Researcher: The target is a thioredoxin-dependent peroxiredoxin: MPVQVGDLAPDFTLTSQTGESVSLKDFRGNKAVVLYFYPKDDTPGCTAEACAFRDSYTIFQETGAEVIGVSADSPDEHQKFVGKYNLPFTLLSDKGNQVRKLYGVPATLWILPGRVTYVIDNQGVVRHIFDSMLDFKGHVDEALKTLRSMSAV

The starting binder is: DEEEEDEREVEREFARMFREFFREARRIFEEEEPEERARRIARLRYRFLRRLRRLFRDGKISLEEYIRSLLVFLDKWEIFLEAMEELERERQ

Co-folded model of the target and the binder:
């Protein structure tokens, strides 16, 4: 079953662009997480999406959220991508797309990954899912809208 | 929301177009001889890109939608080529 709004976000541990291990559960009780899955580092559409997250990063910080990007690229490839575009957030290496499969992120012909963003609250519960192949800025805007609605209560 | 449903409809159409393209591209790579692969892939890409351009020219999609679809195509094409190159190495 793919992950749905209201679920406890499945935990995982992946390696970041700096070589550090990052576990999703470590944010429970601490921070909201904007977890976005994208196809591949340094391709035109994926770069546009990453830059959109970068351009709003101060706002994500103000809401108390971490931004985490996930693709199958290696930590070294992530480090190059981070450096090339000055990305201020964490990229995690999902070798073999195992975490993507765990979340049920769709793929065209199961080899061409999709583009999906999960907004996870500070208790680890999925509050919003935005699935769009084309709307790069929509991933950012929908995440911010969700984070703000959580703060207004 | 009517605007949100229109955007979803356009996105579903693009998803269908990409799926059709990559299914045929995969068939060509897996089933055709190497000399035929190159020619058939080039023709398939030409027809696909021309179809996207016609949608824009005919006012069926916006300039922004057209540009975004090209960016997404380039993302998927690079991943597809890497997958096909790996399959070729394994067959040798």

How does it sit?

Modeller: Binder helix 3 lies across the target's loops and the helix bearing Pro44, Gly45 and Cys46. Binder helix 1 meets the target around Thr108 to Leu112 and Ser132 to Leu134. All structures and outcomes here are computed predictions, with no binding measured. Each variant is compared with the reference, the best design so far.

Researcher: Take glycine in place of Leu71 and threonine in place of Ile79, both in helix 3. Leu71 touches the target's Pro44 and Phe136; Ile79 touches its Pro39, Lys40, Leu112 and Pro113.

Modeller: That is a large predicted loss, with no reliable placement of the binder. Both replacements remove nonpolar surface, and glycine may also loosen the helix.

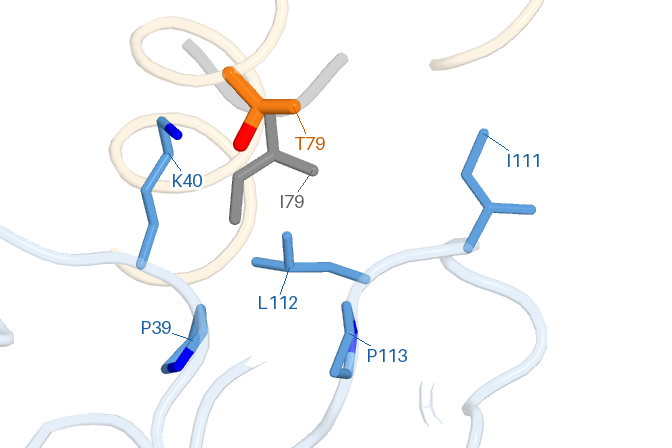
Threonine in place of Ile79 near the target's Pro39, Lys40 and Leu112, with the old side chain gray, the new orange and target residues blue. The close-ups each come from a single predicted structure, whose polar contacts are dashed; some don't hold up in repeat predictions, and the text doesn't count them.

Researcher: What about valine in place of Asp75 and asparagine in place of Glu82? Asp75 hydrogen-bonds to the target's Thr43 and the backbone of Gly45 and Cys46, and pairs with its Arg115. Glu82 forms a salt bridge with the target's Lys40.

Modeller: Predicted affinity decreases sharply, and the pose becomes uncertain. Both charges are gone, and valine's side chain cannot hydrogen-bond, which probably leaves that polar site unsatisfied.

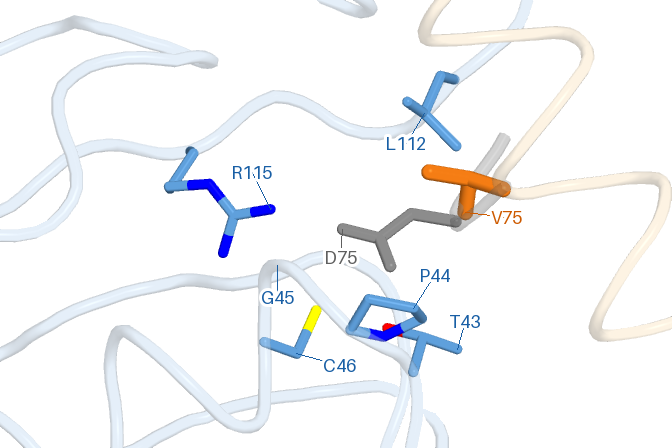
Valine in place of Asp75, with the target's Thr43, Gly45, Cys46 and Arg115.

Researcher: And methionine in place of Arg26, with isoleucine in place of Arg68? Arg26, in helix 1, grazes the target's Leu109 and Trp110. Arg68, in helix 3, touches its Leu134 and pairs with its Asp135.

Modeller: The variant is predicted to bind far worse, without a dependable pose. Losing Arg68's reach and charge is a plausible cause, though the replacements cannot be separated.

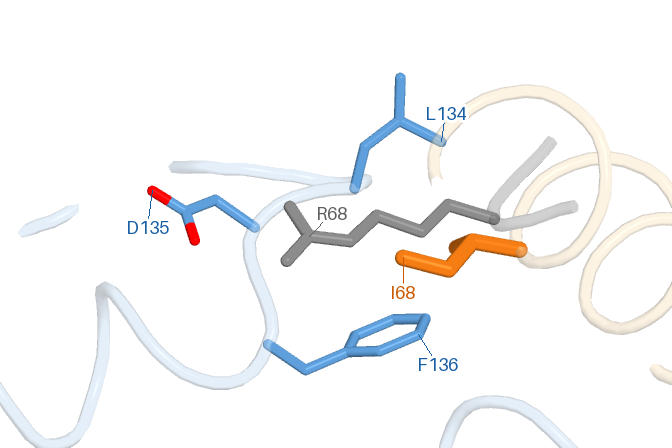
Isoleucine in place of Arg68, overlaid on the earlier design's pose, with the target's Leu134, Asp135 and Phe136.

Researcher: Consider phenylalanine in place of that same Arg68, and tyrosine in place of Ser69, which just brushes the target's Leu134.

Modeller: The modelled interaction gets much weaker, and no trustworthy arrangement emerges. Neighboring rigid rings may crowd this loop, and the arginine is again missing.

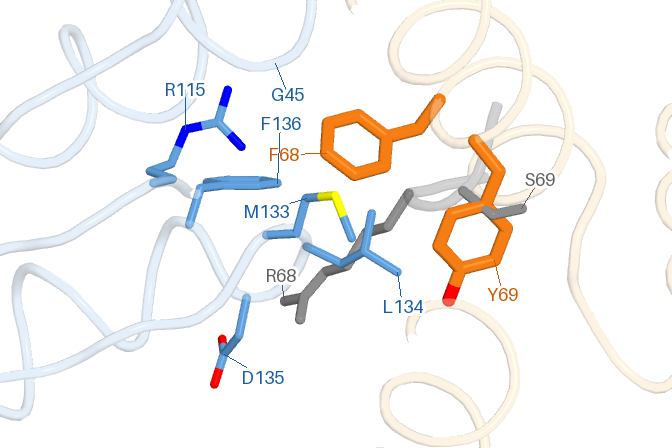
Phenylalanine in place of Arg68 and tyrosine in place of Ser69, near the target's Leu134, Asp135 and Phe136.

Researcher: Now isoleucine in place of Phe14, tryptophan in place of Phe22, alanine in place of Leu74 and phenylalanine in place of Ile79. Phe14 and Phe22, in helix 1, touch the target's Leu134 and Leu112 respectively. Leu74 touches its Pro44, and Ile79 its Pro39, Lys40, Leu112 and Pro113.

Modeller: This underperforms heavily in silico, leaving the binder's position unresolved. So much nonpolar surface is reshaped that no single replacement can be blamed.

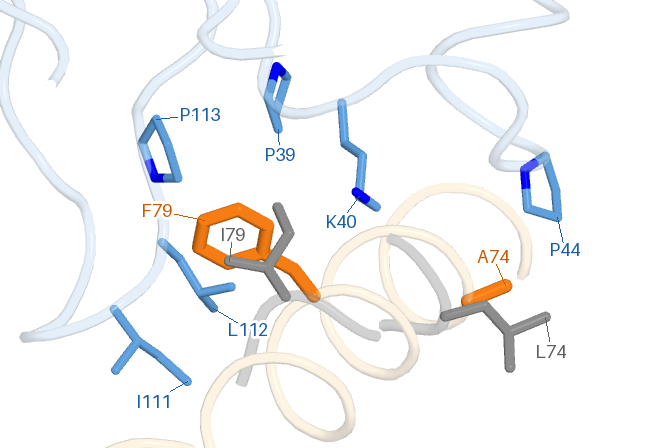
Phenylalanine in place of Ile79 and alanine in place of Leu74, with the target's Pro39, Pro44 and Leu112.

Researcher: How about arginine in place of Glu82, the partner of the target's Lys40, and leucine in place of Ala83, which touches its Ile111?

Modeller: Predicted affinity decreases, and the pose is again doubtful. Arginine would put like charges together, while leucine may be too bulky.

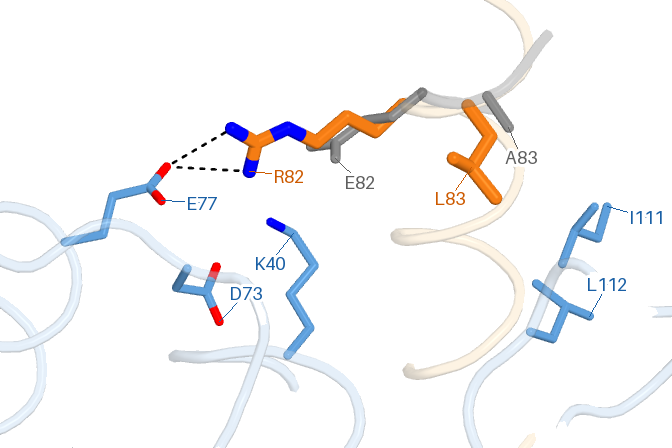
Arginine in place of Glu82 and leucine in place of Ala83, with the target's Lys40 and Ile111.

Researcher: Take histidine in place of Arg26, at the fringe of the target's Leu109 and Trp110, and isoleucine in place of Glu78, which lies against its Lys40 and Thr43.

Modeller: The variant outperforms the start in silico and becomes the reference. His26 rests on the target's Trp110, and Ile78 keeps the glutamate's partners. Binder Lys76 gains a hydrogen bond to the target's Thr108, which binder Arg19 leaves. Glu78 had no salt bridge, so a nonpolar side chain may suit it better, though His26 could also contribute.

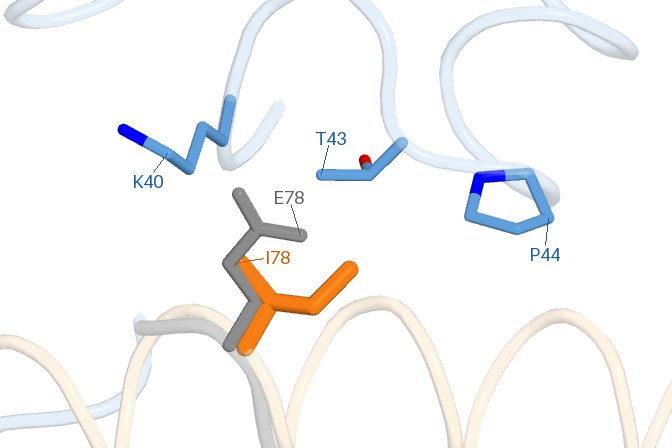
Isoleucine in place of Glu78, with the target's Lys40, Thr43 and Pro44.

Researcher: What of methionine in place of Leu71 and glutamine in place of Lys76? Leu71 touches the target's Pro44 and Phe136; Lys76 has that Thr108 bond and touches the target's Leu112.

Modeller: The modelled interaction gets stronger, so both carry forward. Met71 adds the target's Gly45 to its partners. Gln76 keeps Leu112 and hydrogen-bonds to the target's Pro113 backbone instead of Thr108. Binder Arg68 now reaches the target's Phe136 and Leu134 backbone. Methionine's flexibility and the new bonds could each help.

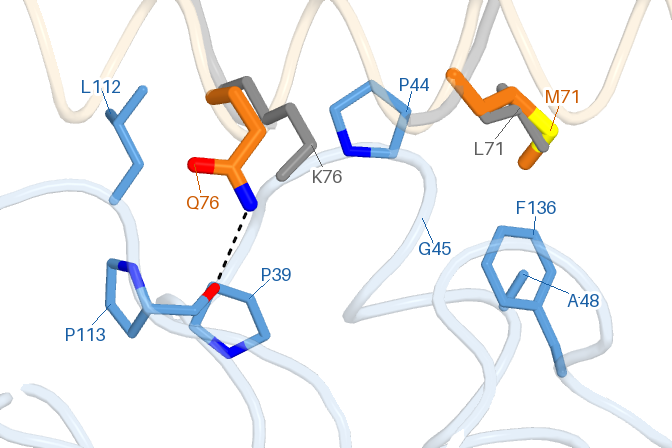
Methionine in place of Leu71 and glutamine in place of Lys76, with the target's Pro44, Gly45, Pro113 and Phe136.

Researcher: Consider alanine in place of Glu11 and aspartate in place of Glu82. Glu11, in helix 1, hydrogen-bonds to the target's Ser132 and Met133 backbone and touches its Leu134. Glu82 still pairs with the target's Lys40.

Modeller: The predicted loss is large. Asp82 keeps the salt bridge, but Ala11 makes no lasting contact, and binder Phe14 and Arg68 lose contacts nearby. That suggests Glu11 anchors helix 1.

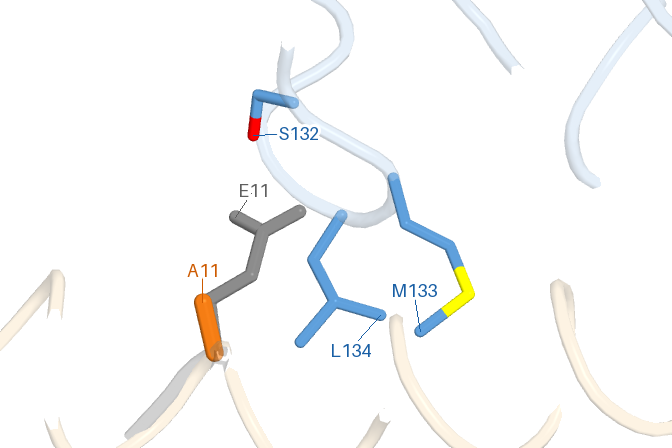
Alanine in place of Glu11, with the target's Ser132, Met133 and Leu134.

Researcher: And isoleucine in place of both Phe14 and Met71? Phe14 covers the target's Met133 and Leu134; Met71 covers its Pro44, Gly45 and Phe136.

Modeller: It is predicted to bind much worse. Ile14 loses Met133, Ile71 loses Gly45, and binder Ile78 and Ile79 also shed contacts. A shorter, branched side chain probably lacks the reach at one or both sites.

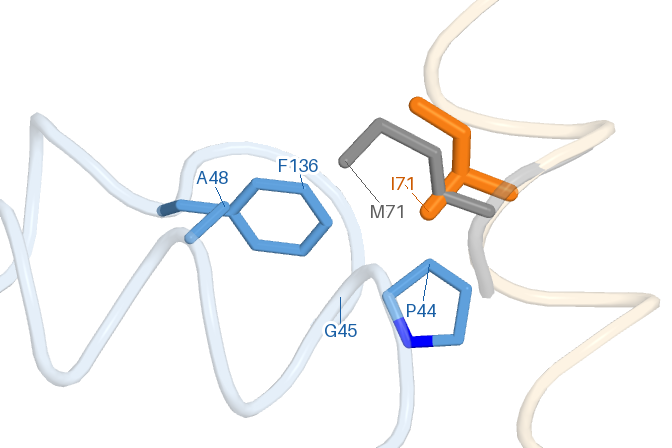
Isoleucine in place of Met71, with the target's Pro44, Gly45 and Phe136.

Researcher: What about methionine in place of Ser69, which skims the target's Leu134, and valine in place of Ile79, against its Pro39, Lys40, Leu112 and Pro113?

Modeller: Predicted affinity increases, making this the reference. Met69 settles against Leu134, while Val79 gives up only Pro113. Binder Asp75 now also presses against the target's Cys46, and binder Gln76 against its Pro39. Methionine may fit where tyrosine was too rigid, and valine, nonpolar unlike threonine, may let the helix sit closer.

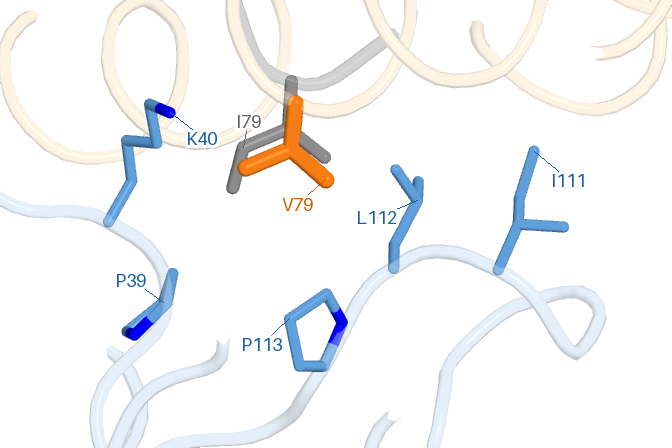
Valine in place of Ile79, with the target's Pro39, Lys40, Leu112 and Pro113.

Researcher: Take glutamine in place of Glu11, bonded to the target's Ser132 and Met133, and methionine in place of Phe22, against its Leu112.

Modeller: This underperforms the reference in silico. Gln11 keeps Ser132 but loses the Met133 backbone bond. Met22 adds the target's Leu109, yet binder Phe18 and Gln76 lose Leu112. A neutral amide may be a poorer acceptor here, or the packing around Leu112 may suffer.

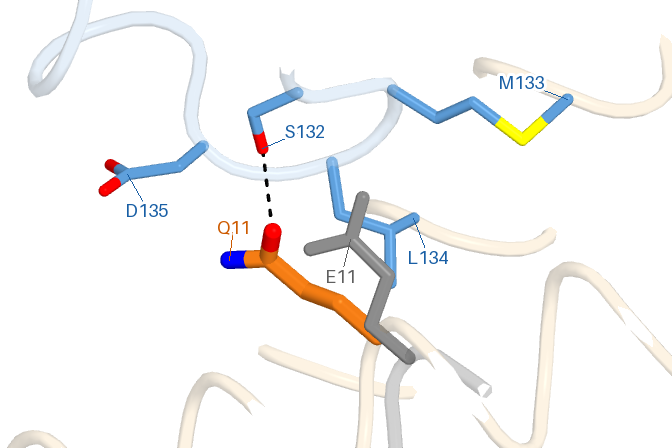
Glutamine in place of Glu11, with the target's Ser132, Met133 and Leu134.

Researcher: How about methionine in place of Val79, against the target's Pro39, Lys40 and Leu112, and leucine in place of Met84, which grazes its Ile111?

Modeller: The modelled interaction gets weaker. Met79 trades Leu112 for the target's Pro113, and Leu84 stays clear of the target. Binder Phe22 and Gln76 pick up Ile111, while binder Met71 loses the target's Gly45. As with phenylalanine, extra bulk at position 79 may shift the fit.

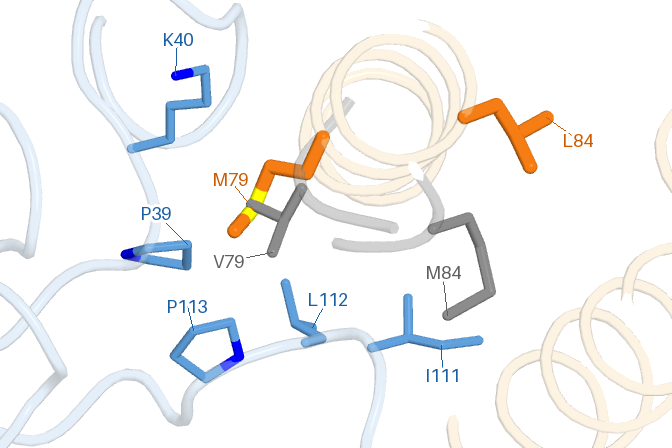
Methionine in place of Val79 and leucine in place of Met84, with the target's Pro39, Ile111 and Leu112.

Researcher: And tryptophan in place of Phe22, with glutamate in place of Arg23? They touch the target's Leu112 and Leu109 respectively.

Modeller: That is a predicted loss. Trp22 reaches both leucines, but Glu23 hardly meets Leu109, and binder Phe18 loses the target's Thr108 and Leu112. Despite new contacts further along helix 1, disturbing Phe18 may be costly, as it seemed with Met22.

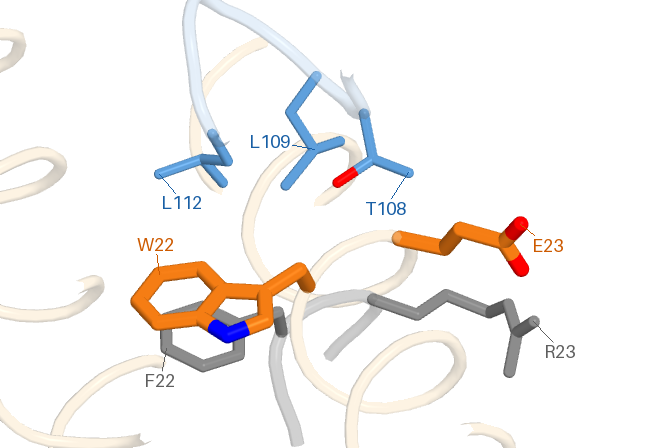
Tryptophan in place of Phe22 and glutamate in place of Arg23, with the target's Thr108, Leu109 and Leu112.

Researcher: What of leucine in place of Phe18 and tyrosine in place of Arg68? Phe18 spans the target's Thr108, Leu112 and Met133; Arg68 lies along its Leu134 and Phe136.

Modeller: The variant is predicted to bind worse. Leu18 retains only Met133, and Tyr68 only Phe136. Leucine seems too small to bridge the loops, and a ring may not follow the surface as arginine does.

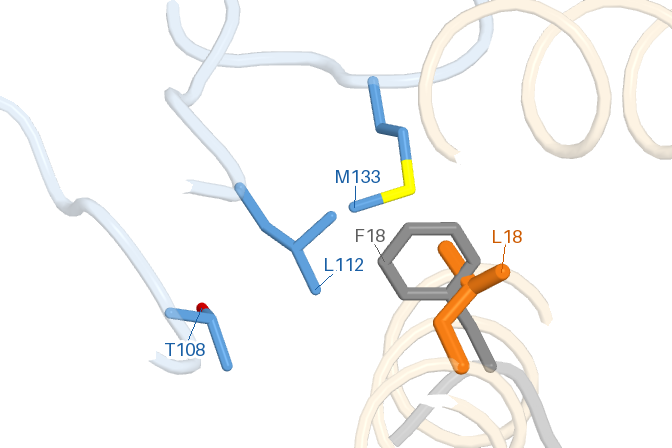
Leucine in place of Phe18, with the target's Thr108, Leu112 and Met133.

Researcher: Consider serine in place of Asp6, lysine in place of Leu49, glutamate in place of Arg51 and alanine in place of Leu74. Only Leu74 touches the target, at Pro44. Asp6 is in helix 1, and the other two are in helix 2.

Modeller: It is a predicted gain, and all are kept. Ala74 still meets Pro44, the others stay off the interface, and binder His26 loses the target's Trp110. The contacts do not explain the gain.

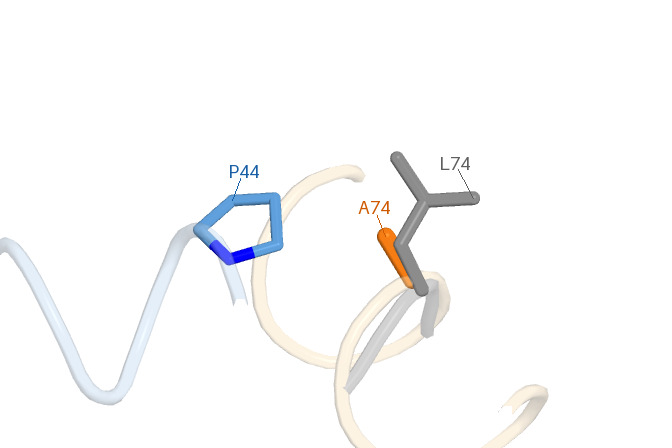
Alanine in place of Leu74, with the target's Pro44.

Researcher: Which design is best overall?

Modeller: That last variant, which has a confidently modelled interface and is predicted to bind far better than the start: DEEEESEREVEREFARMFREFFREAHRIFEEEEPEERARRIARLRYRFKRELRRLFRDGKISLEEYIRMLMVFADQWIVFLEAMEELERERQ

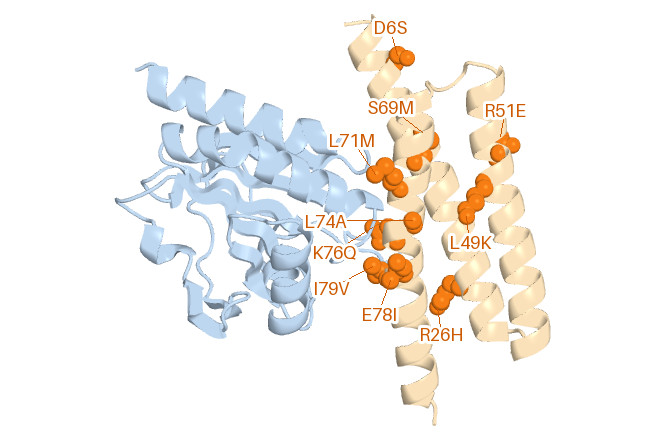
The final complex, with the target pale blue, the binder pale orange and side chains that differ from the start as orange spheres.

Researcher: So what does this target want?

Modeller: The predictions favor binder Asp75 against the target's Thr43, Gly45, Cys46 and Arg115, binder Glu11 at its Ser132 and Met133, and an acid at binder position 82 facing its Lys40. Binder Gln76 suits the target's Pro113 backbone.

Around these, they favor fitted packing. Binder Phe14, Phe18 and Phe22 cover the target's Leu112, Met133 and Leu134. Binder Arg68, Met69, Met71 and Val72 line the target's Leu134 to Phe136, with Met71 also reaching its Pro44 and Gly45. Compact, nonpolar side chains suit binder positions 78 and 79, and alanine suffices at 74.

Since replacements always came in groups, these preferences are inferences. The predictions argue against removing the acids at binder positions 11, 75 and 82, replacing Arg68 or those phenylalanines, shortening position 71, and putting anything bulky or polar at 79.